Sequence changes in an antibody Fv against a Streptomyces nuclear transport factor 2 family protein

The target is a nuclear transport factor 2 family protein from Streptomyces, or possibly one domain of it.

Target sequence: MDLLTAAGADHVRLLYDYLDAGDPDGCGSLLHEAVVAQLPGRPPARGRTEALRAHALPAFPRVRHAVDRLTARDRTVTVTGRRIPADGAAPEQRFVDVFTVGDDGLLRTWARSFTAVP

Starting Fv, numbered sequentially along each chain: VH: QVQLVESGGGLVKPGGSLRLSCAASGFTLIGSAISWVRQAPGKGLEWVGRILLTPTGSTTDYAAPVKGRFTFSRDDSKNTLYLQMSSLKTEDTALYYCTTTDLKLGFRFFHFAYWGQGTLVTVSS VL: DIQMTQSPSSLSASVGDRVTITCRASQSISKYLNWYQQKPGKAPKFLIYAASTLYGGVPSRFRGSGSGTDFTLTISSLQPEDFATYYCQQVKSFPITFGQGTKVEIK

Predicted starting complex, target first:
Amino acid sequence: MDLLTAAGADHVRLLYDYLDAGDPDGCGSLLHEAVVAQLPGRPPARGRTEALRAHALPAFPRVRHAVDRLTARDRTVTVTGRRIPADGAAPEQRFVDVFTVGDDGLLRTWARSFTAVP
Amino acid sequence: QVQLVESGGGLVKPGGSLRLSCAASGFTLIGSAISWVRQAPGKGLEWVGRILLTPTGSTTDYAAPVKGRFTFSRDDSKNTLYLQMSSLKTEDTALYYCTTTDLKLGFRFFHFAYWGQGTLVTVSS
Amino acid sequence: DIQMTQSPSSLSASVGDRVTITCRASQSISKYLNWYQQKPGKAPKFLIYAASTLYGGVPSRFRGSGSGTDFTLTISSLQPEDFATYYCQQVKSFPITFGQGTKVEIK
């Protein structure tokens, strides 16, 4: 695995921990200034602030991310995981995140989809 | 001012154990990756492994020669990392540095801008 | 693993000389190469990253160049404080590897 792909994987793991801690500055330090975030049925969110607003930060600190699988190859990091609400009243939500890693090791794109619960 | 200070080196017999410390000041360890690099006497630099500290845990990687024998741990209250070395071999004799990147470079983990002065580990019968 | 081979292993030069050190990677590392200086009894000092970009505070007499497999470090006018061993480091892929070093002796 090349080191930019490895750095991206590290940044993705750290990103979820910063999200769970409710640390937007920590999250922003891992994202390229021109990051593009994509959620189903929404227009692309551009830039650090809009990407974080689109993906998770409004739920601080009511959600935890559990990474079930992370694979990293060719500057692409794919995560299968669960968003787990803190209060236990809402069901956990399964997601797939796909990130791309820039030449500076920062996350360039962040696309999320949700998997159906059987 | 970023500083790293290693300690805990010494003389140990083959098969023995030793714990090195890397005390950090002038920056927060959480969100940082710390690497260990060793240098056998009169020889070049060899990367040993690294630890990425996160708010809730850590991620570690080890070089093949030390994997399974060396383990990282942390004490956040002292802003200090530990390298636990076990099953030591004469080939592990070296000056051990802890080192980290300058986050202003955009790469978080592999550009070793800050170094301690090292702590010597001698493995000899 | 990517092996880094430096040449020469050592050299002697006079103050004011132009010194060139080479570093060859066993496969392409693009420009993901760093240079370090180490004086006897001291920790390495970070000099150059991305093959050619000087780290802050490094004197402009140091110059890095190259991409792919062949890289050079040039000191345009050697100073007494430049007596040291110089290491290249690839940062393209795991495991991180260094060249074996080039010792520069000042006469």
């Amino acid at each position: 695995m090349d080191l930019l792909t490895a750095a991206g994987a590290d940044h993705v793991r750290l990103l979820y921990d910063y999200l769970d801690a409710g640390d937007p500055d920590g999250c922003g330090s891992l994202l390229h200034e021109a990051v593009v975030a994509q959620l189903p049925g929404r227009p692309p969110a551009r830039g650090r602030t809009e990407a974080l607003r689109a993906h998770a930060l409004p739920a601080f600190p009511r959600v935890r991310h559990a990474v079930d699988r992370l694979t990293a190859r060719d500057r692409t990091v794919t995560v299968t995981g669960r968003r787990i609400p803190a209060d236990g009243a809402a069901p956990e939500q399964r997601f797939v995140d796909v990130f791309t890693v820039g030449d500076d090791g920062l996350l360039r794109t962040w696309a999320r989809s949700f998997t159906a619960v059987p | 001012q970023v500083q790293l200070v290693e300690s805990g080196g010494g003389l140990v017999k083959p098969g023995g154990s030793l714990r090195l410390s890397c005390a950090a000041s002038g920056f927060t360890l959480i969100g940082s990756a710390i690497s260990w690099v060793r240098q056998a006497p009169g020889k070049g630099l060899e990367w040993v492994g690294r630890i990425l500290l996160t708010p809730t845990g850590s991620t570690t990687d080890y070089a093949a020669p030390v994997k399974g024998r060396f383990t990282f741990s942390r004490d956040d209250s002292k802003n200090t990392l530990y390298l636990q070395m076990s099953s030591l071999k004469t080939e592990d004799t070296a000056l051990y540095y802890c080192t980290t990147t300058d986050l202003k470079l955009g790469f978080r983990f592999f550009h070793f801008a800050y170094w301690g002065q090292g702590t010597l580990v001698t493995v000899s019968s | 693993d990517i092996q880094m081979t430096q040449s020469p292993s050592s050299l002697s030069a006079s103050v004011g000389d132009r010194v060139t050190i080479t570093c060859r990677a066993s496969q392409s590392i693009s420009k993901y190469l760093n240079w370090y200086q180490q004086k006897p009894g001291k920790a390495p000092k970070f000099l150059i990253y991305a093959a050619s970009t000087l780290y802050g505070g490094v004197p402009s007499r140091f110059r890095g160049s190259g991409s792919g497999t062949d890289f050079t470090l040039t000191i345009s006018s050697l100073q007494p404080e430049d007596f040291a061993t110089y290491y290249c480091q690839q940062v393209k892929s795991f495991p991180i590897t260094f060249g074996q070093g080039t010792k520069v002796e000042i006469k």

All structures and all effects of sequence changes described here are computational predictions, not measurements.

The first mutant, heavy-chain L52Y/T56S/H111S with light-chain Y32F, is predicted to stabilize the complex greatly relative to the starting design. In CDR-H2, heavy-chain Y52 lies against target D10 and L14, as the leucine did, but offers a broader surface. Heavy-chain S56 keeps the threonine's hydrogen bond to target D17 and trades its packing there for a backbone hydrogen bond. Heavy-chain position 111 makes no stable contact in either form. Light-chain F32 still rests on target L4 but lacks the hydroxyl that bonded to R75, and heavy-chain F107 picks up target L106. The gain cannot be assigned to any one change, and all four enter the baseline.

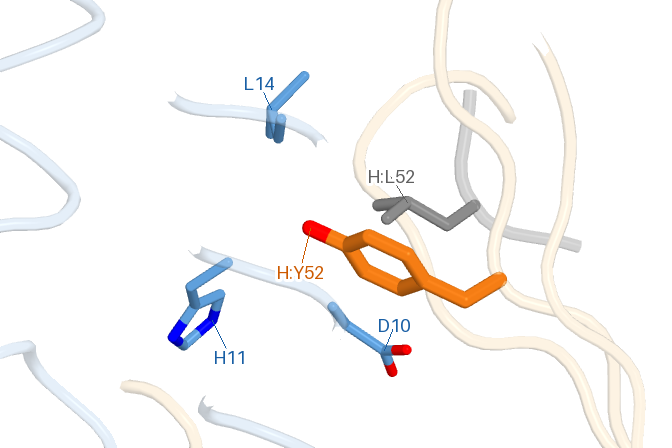
Heavy-chain L52Y beside target D10, H11 and L14, with the old side chain in gray, the new one in orange and target residues in blue. Each close-up shows one of several predicted models, with close polar atoms joined by dashes; the text goes by what most predictions agree on, which may be fewer bonds.

Adding heavy-chain T54M/R108S is predicted to stabilize the complex further. Heavy-chain M54 gives up the threonine's hydrogen bond to target D17 and packs against R13 as well as L14, a reach that suits its long, flexible side chain. Heavy-chain R108 only grazed target D103, and the serine has no lasting contact. Elsewhere, heavy-chain P55 meets target L14 and heavy-chain T59 packs against and hydrogen bonds to D10, while the L106 contact disappears. A closer fit of CDR-H2 on the target helix may explain the gain. Both changes are kept.

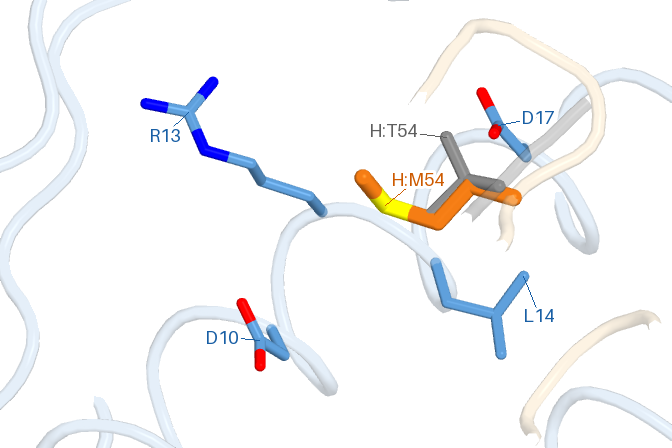
Heavy-chain T54M with target D10, R13, L14 and D17.

Heavy-chain Y52L with light-chain F94M is predicted to destabilize the complex severely. No reliable binding pose emerges. The mutant removes aromatic rings from two parts of the site: heavy-chain Y52 covered target D10 and L14, while light-chain F94 packed on L3 and A6 and formed a backbone hydrogen bond with M1. The starting design had a defined pose with leucine at position 52, so that reversion may not be the whole cause. The baseline stands.

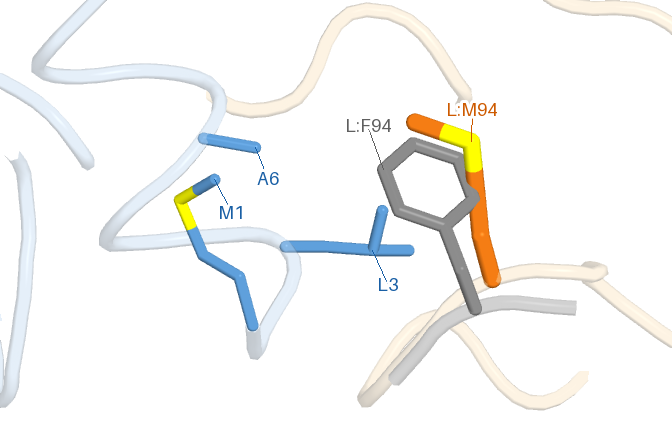
Light-chain F94M with target M1, L3 and A6.

For heavy-chain G31L alone, the prediction is strong destabilization. The CDR-H1 glycine scarcely reached target L14, and the leucine now packs against it. However, heavy-chain Y52 loses L14, and heavy-chain P55 loses both L14 and D17. The added bulk appears to displace CDR-H2 from a surface it already covered well, and glycine is retained.

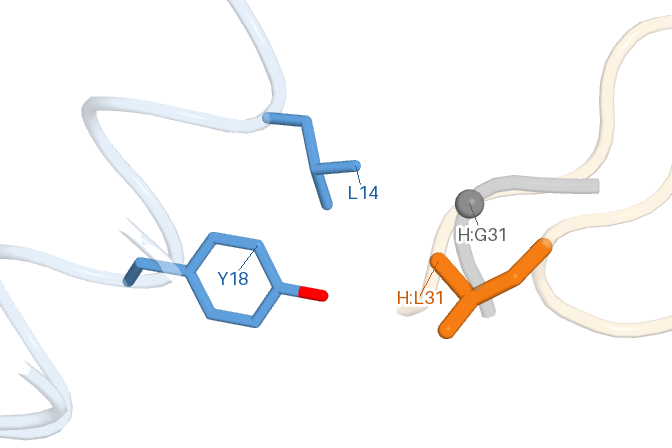
Heavy-chain G31L with target L14 and Y18.

Heavy-chain M54T/S56T/S111Q with light-chain F32Y also destabilizes the predicted complex by a wide margin. Heavy-chain T54 recovers its hydrogen bond to target D17 but leaves R13. Heavy-chain T56 packs on D17 at the expense of the backbone hydrogen bond, and heavy-chain T59 stops packing on D10. Heavy-chain Q111 makes no steady contact, and light-chain Y32 touches target L4 without regaining R75. The poorer CDR-H2 fit is a plausible cause, and none of the changes is adopted.

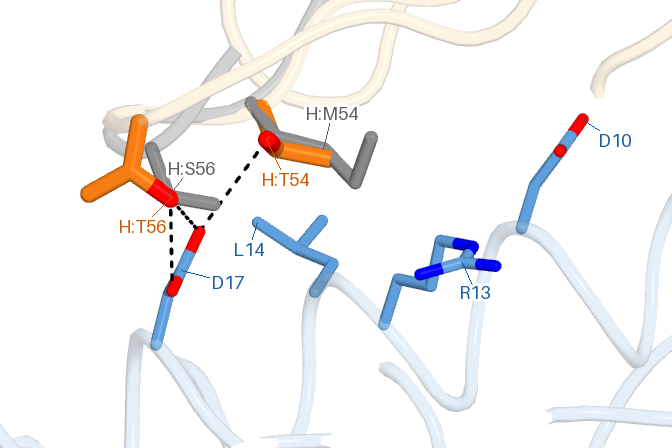
Heavy-chain M54T/S56T with target D10, R13, L14 and D17.

With heavy-chain I30V/T59I, the complex is predicted to be far less stable, and no pose can be assigned with confidence. In the baseline, heavy-chain I30 packs on target Y18 and heavy-chain T59 hydrogen bonds to D10. Valine shortens the former side chain, while isoleucine puts a purely nonpolar group where a hydroxyl met a carboxylate. Either could contribute, and both are discarded.

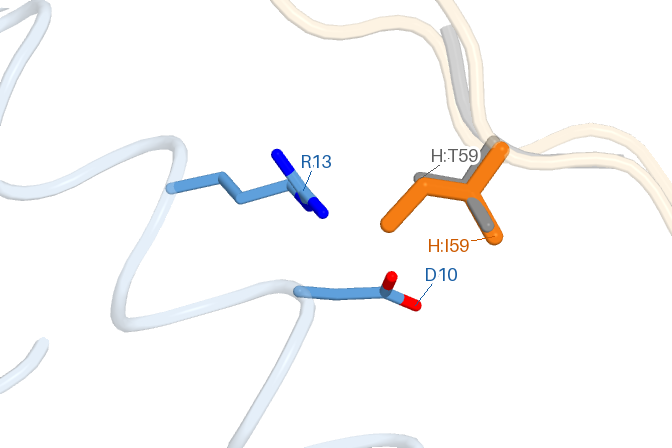
Heavy-chain T59I with target D10 and R13, the mutant superimposed on the baseline pose.

Heavy-chain Y52G/M54T is predicted to destabilize the complex substantially. Without a side chain, heavy-chain position 52 leaves target L14 and only brushes D10. Heavy-chain T54 still packs on R13 and L14, but its neighbours loosen: P55 loses target L14, S56 its backbone hydrogen bond to D17, and T59 its packing on D10. This suggests that the larger side chains help seat the whole loop. The baseline is unchanged.

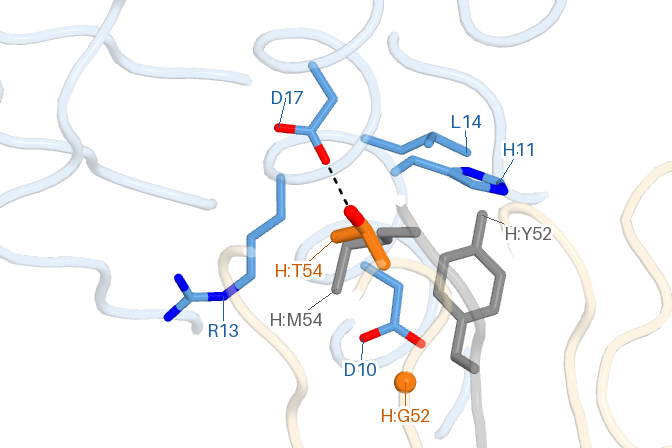
Heavy-chain Y52G/M54T with target D10, H11, R13, L14 and D17.

A large predicted destabilization follows from heavy-chain Y52K/F110I, which yields no dependable pose. Lysine could in principle pair with target D10, but it lacks the flat ring that also covered L14. In CDR-H3, isoleucine replaces the phenylalanine that packed on target L3. The two effects cannot be separated, and the baseline keeps both aromatic residues.

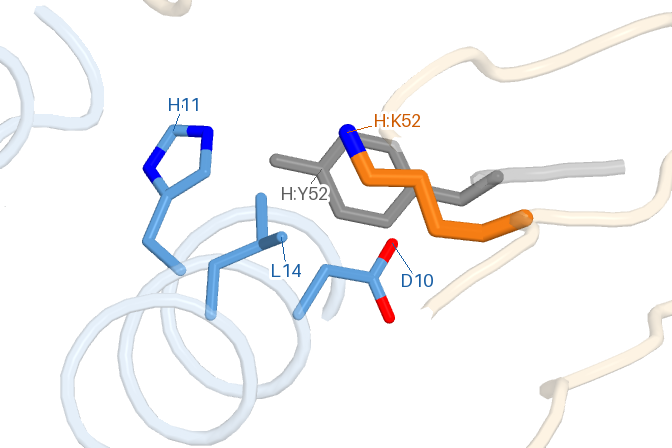
Heavy-chain Y52K with target D10, H11 and L14.

The single change heavy-chain A33S is predicted to stabilize the complex. Neither alanine nor serine at this CDR-H1 position makes steady contact with the target, so the contacts do not explain the result. The serine joins the baseline.

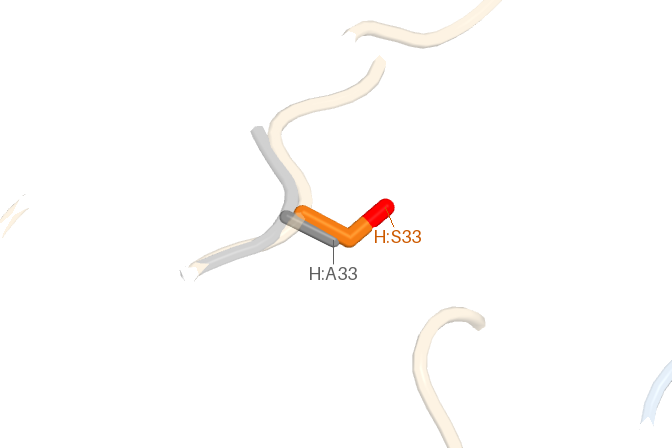
Heavy-chain A33S, with no target residue near enough to be drawn.

Heavy-chain T101G/L103K likewise yields a predicted stabilization. These CDR-H3 positions have no lasting target contact before or after, but heavy-chain F107 in the same loop gains packing on target L3 and L4. The changes may act indirectly, letting the loop bring its ring onto these leucines. Both are carried forward.

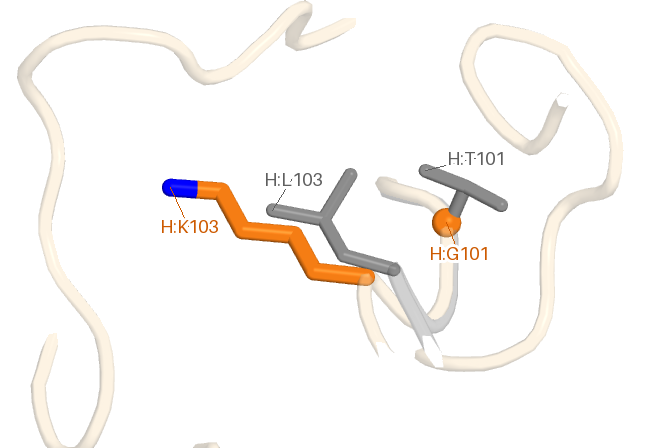
Heavy-chain T101G/L103K, with no target residue within drawing range.

Combining heavy-chain M54W/F107W with light-chain K92H/S93Y is predicted to destabilize the complex markedly. Heavy-chain W54 keeps the methionine's partners, target R13 and L14. Heavy-chain W107 loses target A7 but adds G105 and a hydrogen bond to the D103 backbone. Light-chain H92 loses the lysine's salt bridge with target D2, against which light-chain Y93 now packs. Heavy-chain T59 also lets go of target D10, and light-chain F94 loses its backbone hydrogen bond to M1. The larger rings may shift the Fv enough to outweigh their new contacts, and the mutant is set aside.

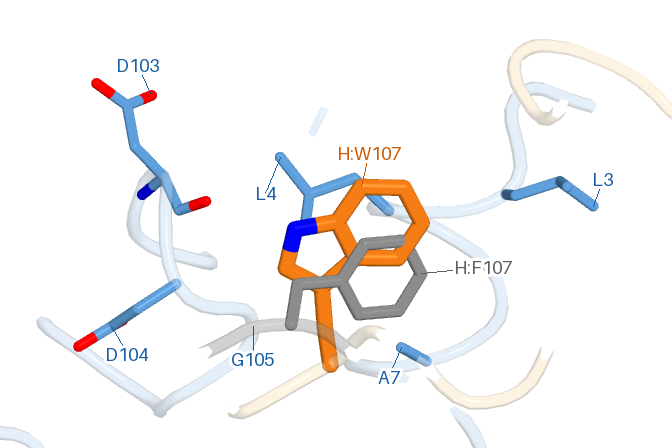
Heavy-chain F107W with target L3, L4, A7, D103, D104 and G105.

Heavy-chain Y52N with light-chain V91S/K92Q/S93T leaves the predicted complex much less stable. Heavy-chain N52 reaches target D10 but not L14. Light-chain position 91 remains marginal to target L3, while Q92 keeps the backbone hydrogen bond to L3 but loses the D2 salt bridge, and T93 bonds to the M1 backbone. In the heavy chain, F107 exchanges target L3 for H11, F109 loses A7, and T59 no longer packs on D10. Reduced hydrophobic packing probably matters, and the baseline is retained.

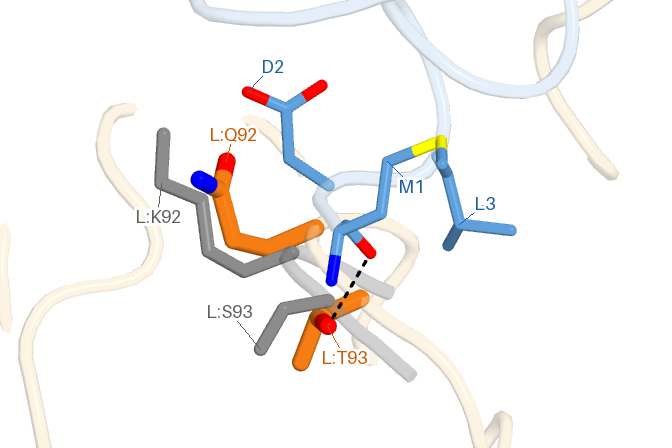
Light-chain K92Q/S93T with target M1, D2 and L3.

Light-chain F32L is predicted to leave the stability of the complex essentially unchanged. The leucine makes no steady contact with target L4, and the salt bridge between light-chain K92 and target D2 also disappears. Neither interaction therefore seems essential. With no gain, phenylalanine stays.

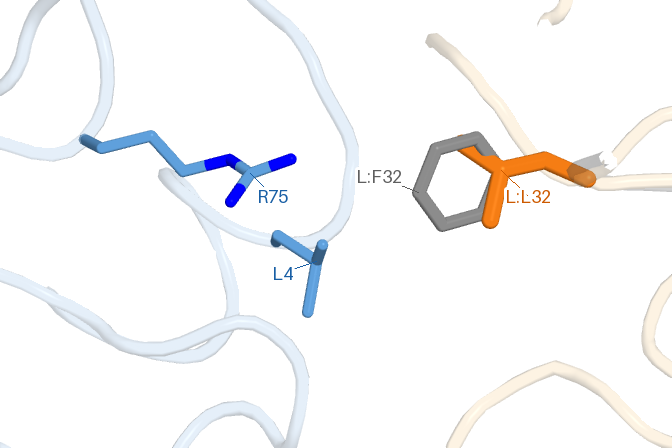
Light-chain F32L with target L4 and R75.

Heavy-chain I30T/F110R is predicted to destabilize the complex sharply. Heavy-chain T30 loses the isoleucine's faint contacts with target L14 and Y18. The Fv adopts a different pose, in which heavy-chain R110 leaves target L3, forms salt bridges with D23 and D25, and packs on D25 and G26. A charged group is probably ill-suited to the hydrophobic site at L3, and the new ion pairs do not appear to compensate. Neither change is kept.

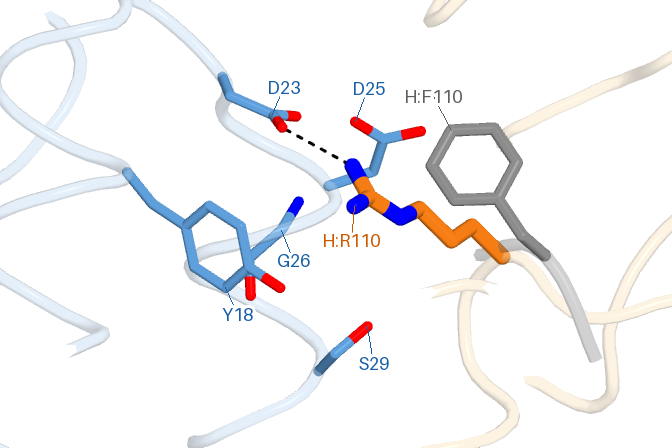
Heavy-chain F110R with target Y18, D23, D25, G26 and S29, the baseline Fv superimposed on the new pose.

The best design carries heavy-chain A33S/L52Y/T54M/T56S/T101G/L103K/R108S/H111S and light-chain Y32F. It has a confidently modelled interface, and its complex is predicted to be far more stable than that of the starting design.

Final Fv: VH: QVQLVESGGGLVKPGGSLRLSCAASGFTLIGSSISWVRQAPGKGLEWVGRIYLMPSGSTTDYAAPVKGRFTFSRDDSKNTLYLQMSSLKTEDTALYYCTTGDKKLGFSFFSFAYWGQGTLVTVSS VL: DIQMTQSPSSLSASVGDRVTITCRASQSISKFLNWYQQKPGKAPKFLIYAASTLYGGVPSRFRGSGSGTDFTLTISSLQPEDFATYYCQQVKSFPITFGQGTKVEIK

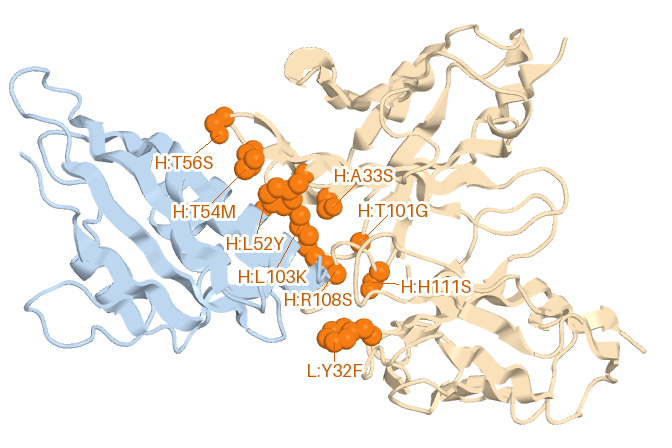
The whole final complex, with the target in pale blue, the Fv in pale orange and side chains that differ from the start as orange spheres.

The predictions favor a binder that follows the target's N-terminal helix, pairing nonpolar surface with its leucines and polar groups with its aspartates. Target L3, L4, A6 and A7 are covered chiefly by phenylalanines at heavy-chain 107, 109 and 110 and light-chain 94, with backbone hydrogen bonds from CDR-L3 to target M1 and L3. Farther along, target D10 takes a salt bridge from heavy-chain R50 and a hydrogen bond from T59, and target D17 bonds to the small hydroxyl residue S56. Target L14 appears best served by an aromatic ring at heavy-chain 52 and a flexible hydrophobic side chain at 54, although these preferences rest on combined changes. Heavy-chain S33 and the G101/K103 pair are favored without direct contact, while light-chain 32 tolerates leucine. The predictions argue against bulk at heavy-chain 31 and, less directly, against replacing heavy-chain Y52, removing the hydroxyl at 59, introducing tryptophans at 54 and 107, or placing a charge opposite target L3.